Substitutions in a minibinder against a Mycoplasmopsis cupin protein

The target is a Cupin 2 conserved barrel domain-containing protein from Mycoplasmopsis, possibly one domain of it. Its site spans strands and loops, with hydrophobic side chains set among charged ones.

Target sequence: MDTNVKLINNIFSNNLIKPILGCEKFYDIAQLGNCKIELIYSNSASTDWLINAQTDELAILIQGSASLLDDSHKKINMQAGDCLFIKKNSKHKILSTSGDAIWISIHSKEQNEQKS

Starting minibinder, 86 residues: SEIEAIEARADSIFDRAAEELRRAFPDEPDLRIERVEVEGQAYDSRHLAVVDGSGRREEFKSRAAESDAAINAQVRHLARVLIRRR

Backbone model:
């Protein structure tokens, strides 16, 4: 590695490709120990049920808005600045996002690569 | 198990993407969907490529929980990118 301190990207850069309507675009921006950090752009997206079978997740809505269902089918409305913790083995569903939604998602990989 | 069902749904993305490619681009028989092998692939997502007859490719990641509409739109978009670049 040439440097120990490097600028990776600017998540608000105008030259980032906006996903097409109804879609998301995912970028792996870092791995810090057992945590994987993902950048997500969403354009009016929705999903079926997502299950976090192997990881705890912290989802931070940096820009835009979103509406979700939790695993009890309760609606959660998010706006920029909101942080959502999603426990391992729970499920959630994206009902909708705004067209300009930006997320940082941090996944804690379970335990380790230790195999017994 | 629930994980196995999610993995099966994730694997089905390839056939669904290929079906959309054939439906939307009947005049482009050389366009195809290929699986992309990635290290540490999550059980609920798959990496794919749209590939043309010359081997040019556009890769994308899809999650098992994404709608058919979202997958289909992504396939069409990337196919159009490849066609335009010929």
């Amino acid at each position: 590695m040439d440097t120990n301190v490097k600028l990776i990207n600017n998540i608000f850069s105008n030259n980032l490709i906006k996903p097409i309507l109804g879609c998301e675009k995912f970028y792996d921006i870092a791995q810090l120990g057992n945590c994987k950090i993902e950048l997500i752009y969403s354009n009016s997206a929705s999903t079926d049920w997502l299950i976090n079978a192997q990881t705890d997740e912290l989802a931070i809505l940096i820009q835009g808005s979103a509406s979700l269902l939790d695993d009890s089918h309760k609606k959660i409305n998010m706006q920029a600045g909101d942080c959502l913790f999603i426990k391992k083995n729970s499920k959630h569903k994206i009902l909708s996002t705004s067209g300009d939604a930006i997320w940082i998602s941090i996944h804690s990989k379970e335990q380790n690569e230790q195999k017994s | 198990s629930e994980i196995e069902a999610i993995e099966a749904r994730a694997d089905s993305i390839f056939d669904r993407a290929a079906e959309e490619l054939r439906r939307a681009f009947p005049d482009e028989p050389d366009l195809r969907i290929e699986r992309v092998e990635v290290e540490g692939q999550a059980y609920d997502s798959r990496h794919l490529a749209v590939v043309d007859g010359s081997g040019r490719r556009e890769e994308f990641k899809s999650r098992a929980a994404e709608s058919d509409a979202a997958i289909n739109a992504q396939v069409r978009h990337l196919a159009r990118v490849l066609i335009r670049r010929r």

All structures and outcomes here come from computation, not experiment. Target residues are always identified as such, and all others belong to the binder. Each candidate is made from the baseline, the best design so far, and compared with it.

Would a candidate with E2→D, Y43→F, S54→D and Q74→E outcompete the starting design? E2 in helix 1 rests against target I51, and loop residue Y43 hydrogen-bonds to the backbone of target I51 and A53. S54 has no steady contact, while Q74 grazes the target. No, it would plausibly lose. No reliable bound arrangement emerges, so contacts cannot show which substitution is responsible.

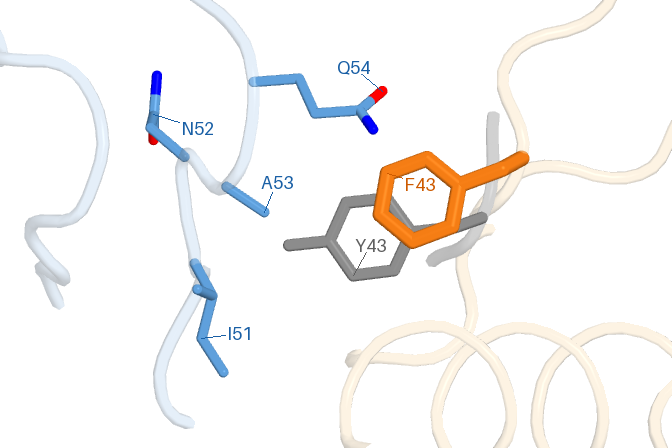
Y43→F beside target I51, N52, A53 and Q54, with the old side chain gray, the new one orange and target residues blue. Only one of the repeated predictions is pictured each time, with dashes for its possible hydrogen bonds; the text follows the consensus of the predictions, so the two can differ.

Does pairing Y43→F with N72→R improve binding? Besides its hydrogen bonds, Y43 packs against target A53 and Q54, whereas N72 in helix 2 has no lasting contact. Yes, predicted binding improves greatly, and this becomes the baseline. F43 keeps only the packing against target A53, and R72 finds no partner. The tyrosine hydroxyl appears dispensable, perhaps because a plain ring is easier to remove from water, but neither substitution can be credited alone.

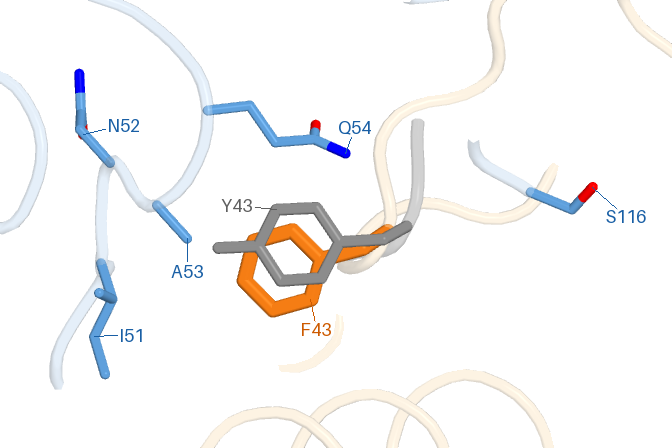
Y43→F beside target I51, N52, A53 and Q54.

Is there any binding penalty from R35→E in strand 1, E37→D in a loop and V81→L in helix 2, all at positions without steady target contact? None; the prediction is a gain, and all three enter the baseline. The new residues do not engage the target either, so contacts leave the gain unexplained.

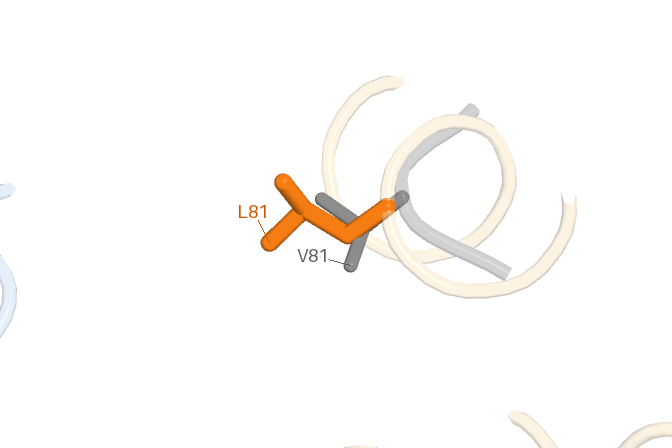
V81→L, with no target residue near enough to draw.

Do A24→S and A70→P weaken or strengthen the grip? A24 in helix 1 has no regular target partner, and A70 in helix 2 brushes target G22 and C23. They weaken the predicted grip and are dropped. S24 gains no contact and P70 brushes the same pair, so the interface offers no clear cause.

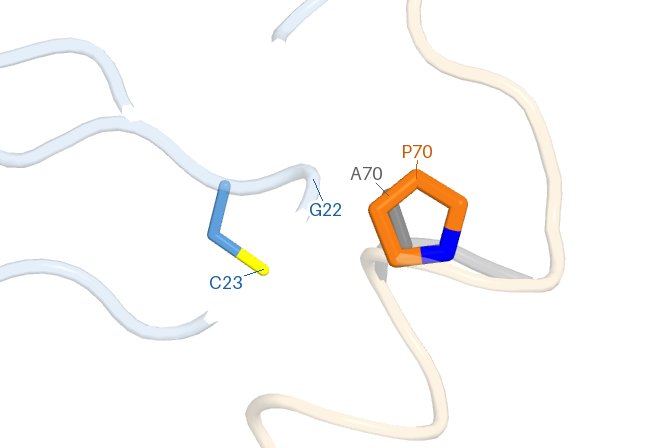
A70→P beside target G22 and C23.

What would you expect if A70→P, at that same light contact, came with H47→D, at a strand 2 position that does not engage the target? Expect much weaker binding, so the baseline stands. The contacts are again unchanged. Aspartate is generally a poor strand former and may unsettle the binder's sheet, though its effect is not isolated here.

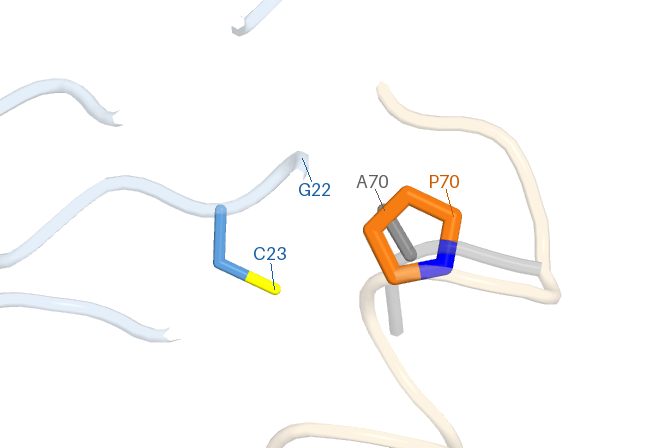
A70→P with target G22 and C23.

Should we keep or toss E2→Q, R63→L and H77→F? In the baseline, E2 touches target I51 and forms a salt bridge with target K91. R63 in strand 3 bridges to target E24 and lies against target F26 and L50, while H77 in helix 2 meets target I20. Toss them; predicted binding worsens sharply. The packing survives, and F77 also reaches target I17, but both salt bridges vanish. Hydrophobic contact probably cannot make up for the lost charge pairs.

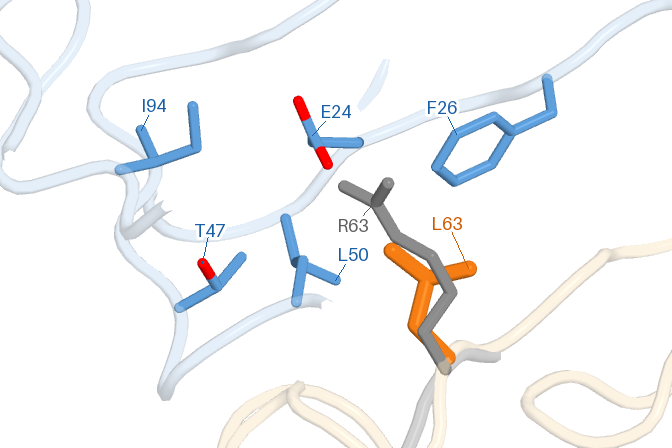
R63→L among target E24, F26, T47 and L50.

Would E2→V with F43→W outcompete the baseline, in which E2 contacts target I51 and K91 and F43 rests on target A53? No, it would plausibly lose by a wide margin. The binder has no dependable placement in the model. Valine cannot form a salt bridge and tryptophan may be too bulky here, so either could contribute.

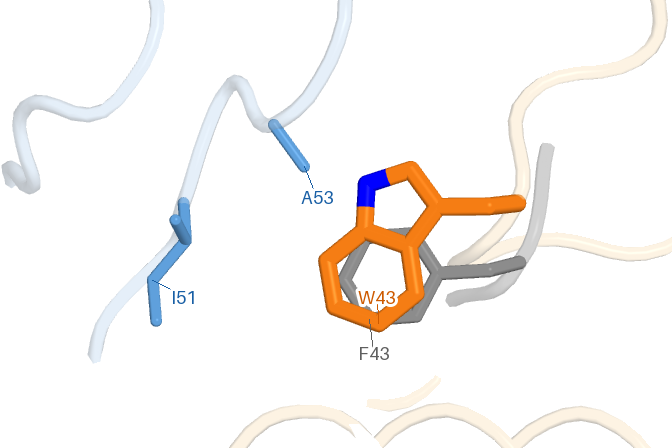
F43→W beside target I51 and A53.

Is binding improved by K61→M and H77→L? K61 in strand 3 lies against target F26 and forms a salt bridge with target E38, and H77 touches target I20. No, predicted binding declines steeply, and the bound arrangement becomes uncertain. Methionine mimics lysine's long hydrocarbon stem but lacks its charge, a possible cause that cannot be separated from the loss of histidine.

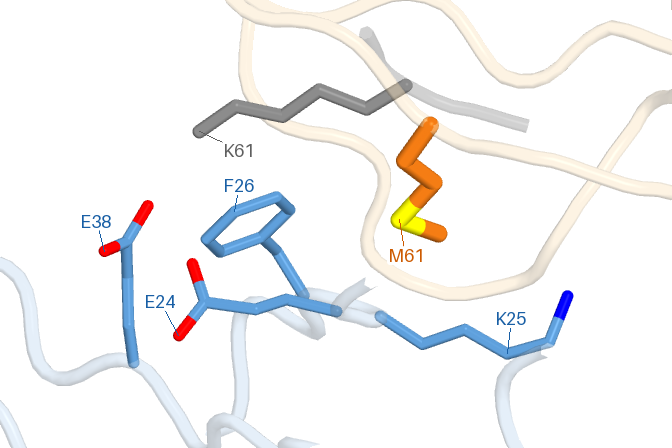
K61→M near target E24, K25, F26 and E38.

Is there a penalty from E58→R and A70→E? E58 in strand 3 only skims target I17, as A70 does target G22 and C23. Yes, a large one is predicted, with no trustworthy model of the complex. Both substitutions alter charge at the rim of the site, but there are no new contacts from which to judge them.

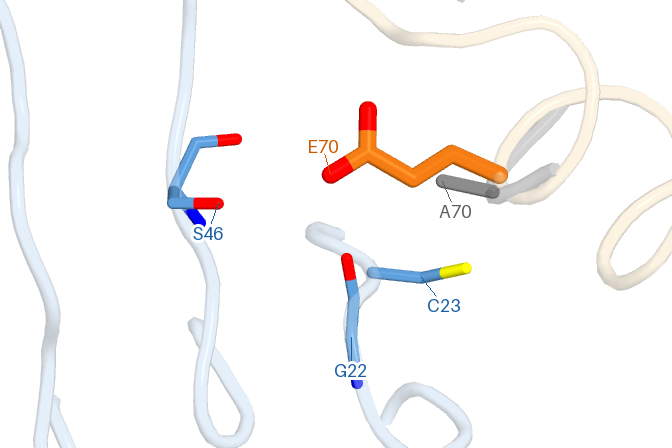
A70→E near target G22, C23 and S46, with the candidate overlaid on the baseline's pose.

Do S54→D, E66→Y, A70→P and L81→E weaken or strengthen the grip? Loop residue E66 sits near the likewise negative target E24, A70 brushes target G22 and C23, and S54 and L81 lack steady contacts. They strengthen the predicted grip, and all four join the baseline. Y66 hydrogen-bonds to target E24 and packs against target E24 and T47, while contacts at the other three positions are unchanged. Trading repulsion for a hydrogen bond and ring packing is the likeliest explanation, although no candidate tests it alone.

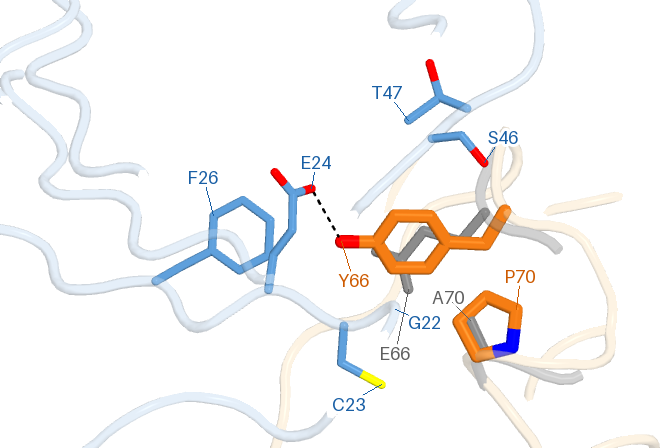
E66→Y and A70→P near target G22, C23, E24, F26, S46 and T47.

What would you expect from E2→D, S62→V, Y66→L and A73→L? E2 meets target I51 and K91, and Y66 meets target E24 and T47. S62 in strand 3 has no steady partner, and A73 in helix 2 grazes target I20 and C23. Expect much weaker binding. D2 preserves the packing and salt bridge, but L66 loses the hydrogen bond and only skims the surface. That loss probably matters most, even though P70 settles against target G22.

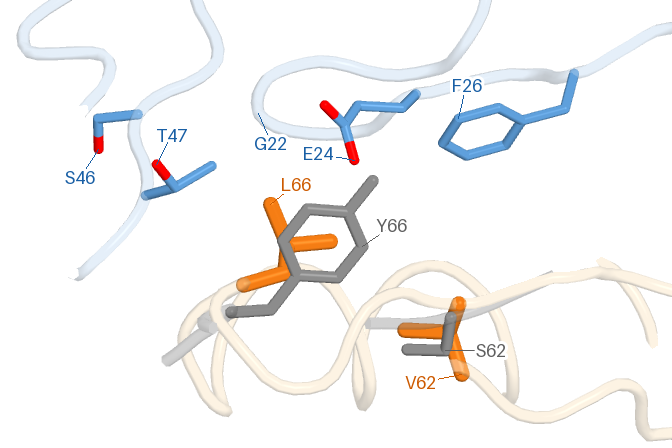
Y66→L and S62→V near target G22, E24, F26, S46 and T47.

Are K61→R, P70→Y and A73→N worth keeping? K61 engages target F26 and E38, while P70 and A73 lightly touch the surface around target C23. Toss them; computed binding is far worse. Y70 gains packing with target C23 and a hydrogen bond to the backbone of target E24. However, R63 loses its hold on target E24 and F26, and R61, though retaining its partners, approaches the positive target K36. The new contacts seem to come at the expense of more valuable ones.

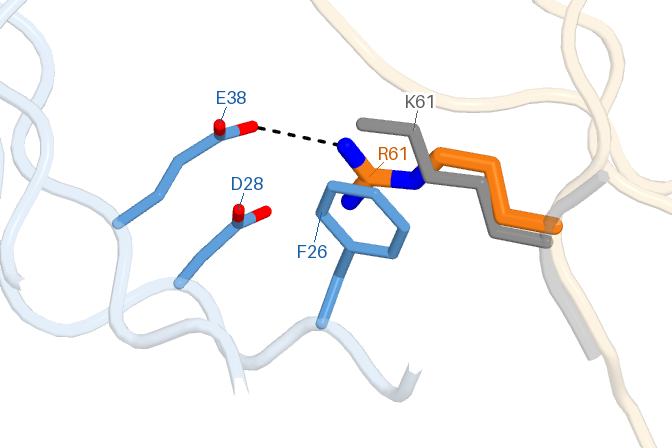
K61→R beside target F26, D28 and E38.

Would S12→G in helix 1 with H47→D in strand 2 outcompete the baseline, where neither position steadily contacts the target? No, it would plausibly lose. Neither new residue engages the target. Elsewhere, Q74 gains a hydrogen bond to the backbone of target E24, and K61 nears the like charge of target K36. Glycine in a helix and aspartate in a strand may both loosen the fold.

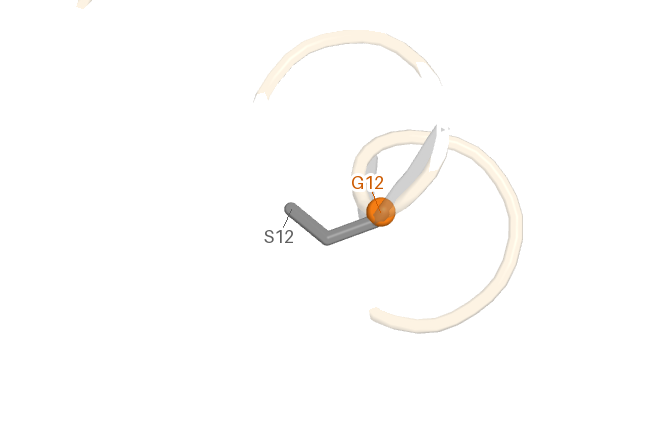
S12→G, with no target residue within drawing range.

Does binding improve with A42→P, Y66→Q and I83→L? Y66 holds target E24 and T47, whereas loop residue A42 and helix 2 residue I83 have no stable contacts. No, modelled binding falls a long way. Q66 makes only glancing contacts, while P70 packs against target G22. Glutamine can donate hydrogen bonds, so the result suggests that tyrosine's reach and flat ring matter as well as its polarity.

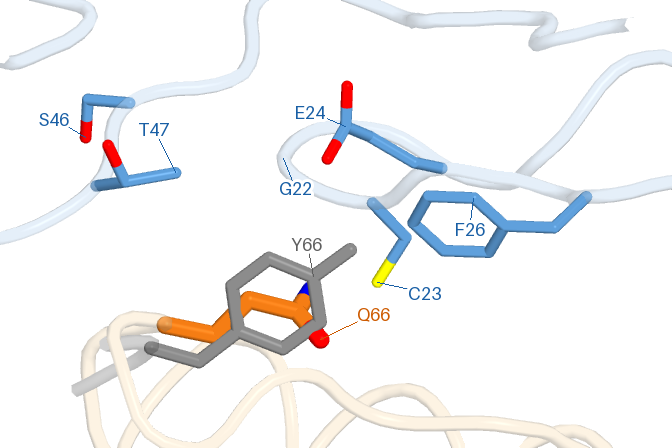
Y66→Q near target G22, C23, E24, F26, S46 and T47.

Do I33→M, D37→E and P70→A carry a penalty? I33 in strand 1 and D37 in a loop have no steady target partners, and P70 brushes target G22 and C23. Yes, the predicted penalty is large. The contacts stay the same and do not explain it. Proline's rigidity might help in this baseline, but its earlier appearances in losing candidates show that it guarantees nothing.

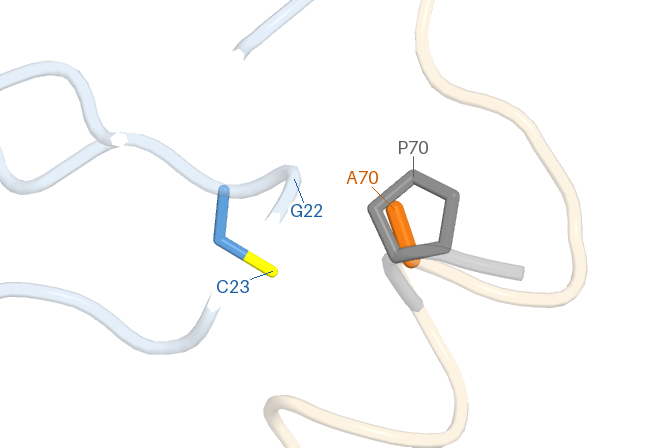
P70→A beside target G22 and C23.

Is the grip weaker or stronger with E2→N, I3→K, F43→Y and Y66→K? E2 pairs with target K91, I3 in helix 1 grazes target I51 and A53, F43 rests on target A53, and Y66 bonds to target E24. It is predicted to be far weaker, with no convincing bound arrangement. Lysine might seem a natural partner for target E24, but any benefit is apparently outweighed in a candidate that also gives up the ring at 66 and the charge at 2.

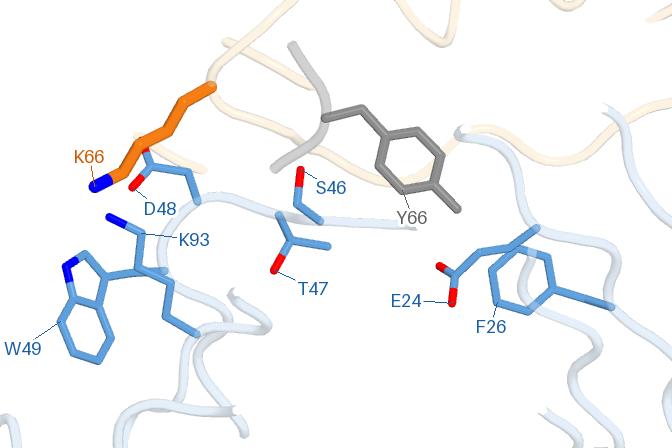
Y66→K near target E24, F26, S46, T47 and D48, with the candidate overlaid on the baseline's pose.

What would you expect from E2→A, K61→R and H77→F? E2 and K61 form salt bridges with target K91 and E38, respectively, and H77 lies against target I20. Expect much weaker binding. R61 and F77 keep the old contacts, but A2 loses the salt bridge and scarcely reaches target I51. Shortening that side chain is the most visible cause, though the other substitutions may have costs too.

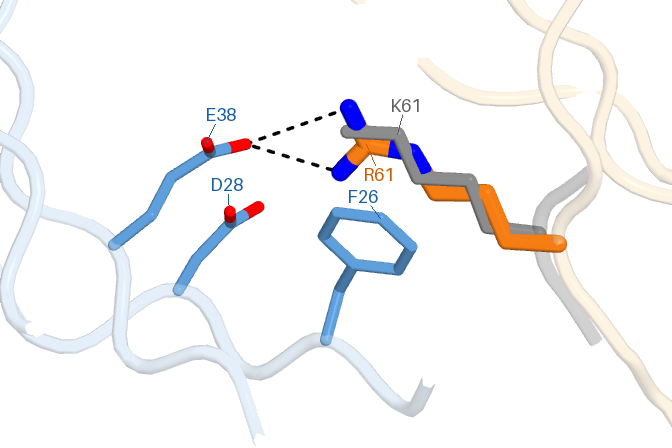
K61→R with target F26, D28 and E38.

Keep or toss F43→I and A65→I? F43 touches target A53, and loop residue A65 nestles against target D48 and L50, sharing a backbone-to-backbone hydrogen bond with the former. Toss them; predicted binding worsens greatly. I43 still meets target A53, but the binder shifts, and I65 loses both the hydrogen bond and the contact with target L50. A larger, branched side chain probably holds the backbones apart.

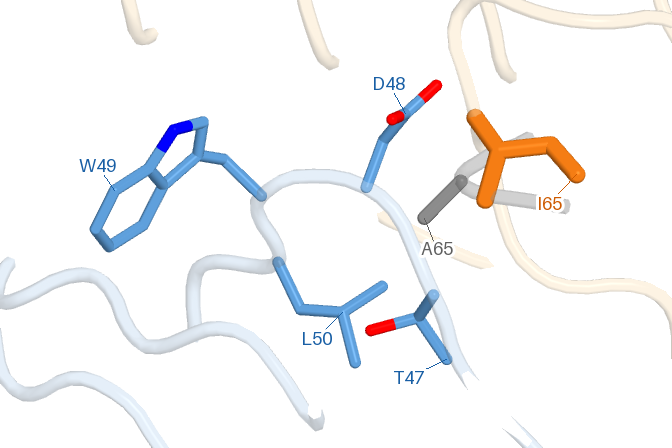
A65→I beside target T47, D48, W49 and L50.

Would K61→R, Y66→T, Q74→H and H77→N outcompete the baseline? K61 engages target F26 and E38, Y66 holds target E24 and T47, and H77 touches target I20, while Q74 in helix 2 skims target I20, C23 and E24. No, this candidate would plausibly lose heavily. Its placement is too uncertain to read contacts from, but altering three interface residues together may remove too much support.

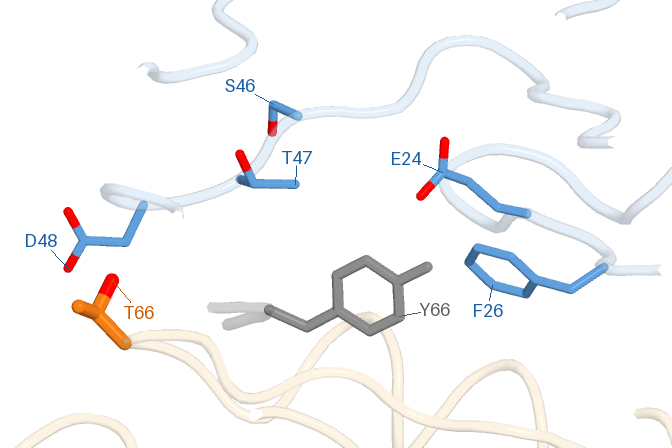
Y66→T near target E24, F26, S46, T47 and D48, with the candidate overlaid on the baseline's pose.

The best design overall is the baseline established by S54→D, E66→Y, A70→P and L81→E. Relative to the start, it carries R35→E, E37→D, Y43→F, S54→D, E66→Y, A70→P, N72→R and V81→E. It is predicted to bind far better, through a confidently modelled interface.

Final sequence: SEIEAIEARADSIFDRAAEELRRAFPDEPDLRIEEVDVEGQAFDSRHLAVVDGDGRREEFKSRAAYSDAPIRAQVRHLARELIRRR

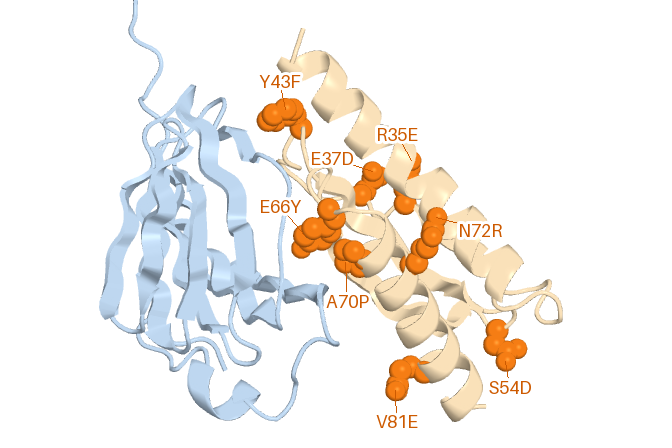
The whole final complex, with the target pale blue, the binder pale orange and side chains that differ from the start as orange spheres.

For this target, the predictions favor side chains that combine packing with a complementary charge: E2 against target I51 and K91, K61 against target F26 and E38, and R63 against target F26, L50 and E24. In the loops, they favor phenylalanine at 43 on target A53, a small alanine at 65 that lets the backbone bond to target D48, and tyrosine at 66 against target E24 and T47. I6, which is never varied, packs against target I51, and H77 covers target I20.

The predictions disfavor candidates that remove those salt bridges, enlarge position 65, replace F43, Y66 or H77, or put arginine at 61 or aspartate at 47. Because the substitutions come in groups, each preference is an inference, and positions without direct target contact can also change predicted binding.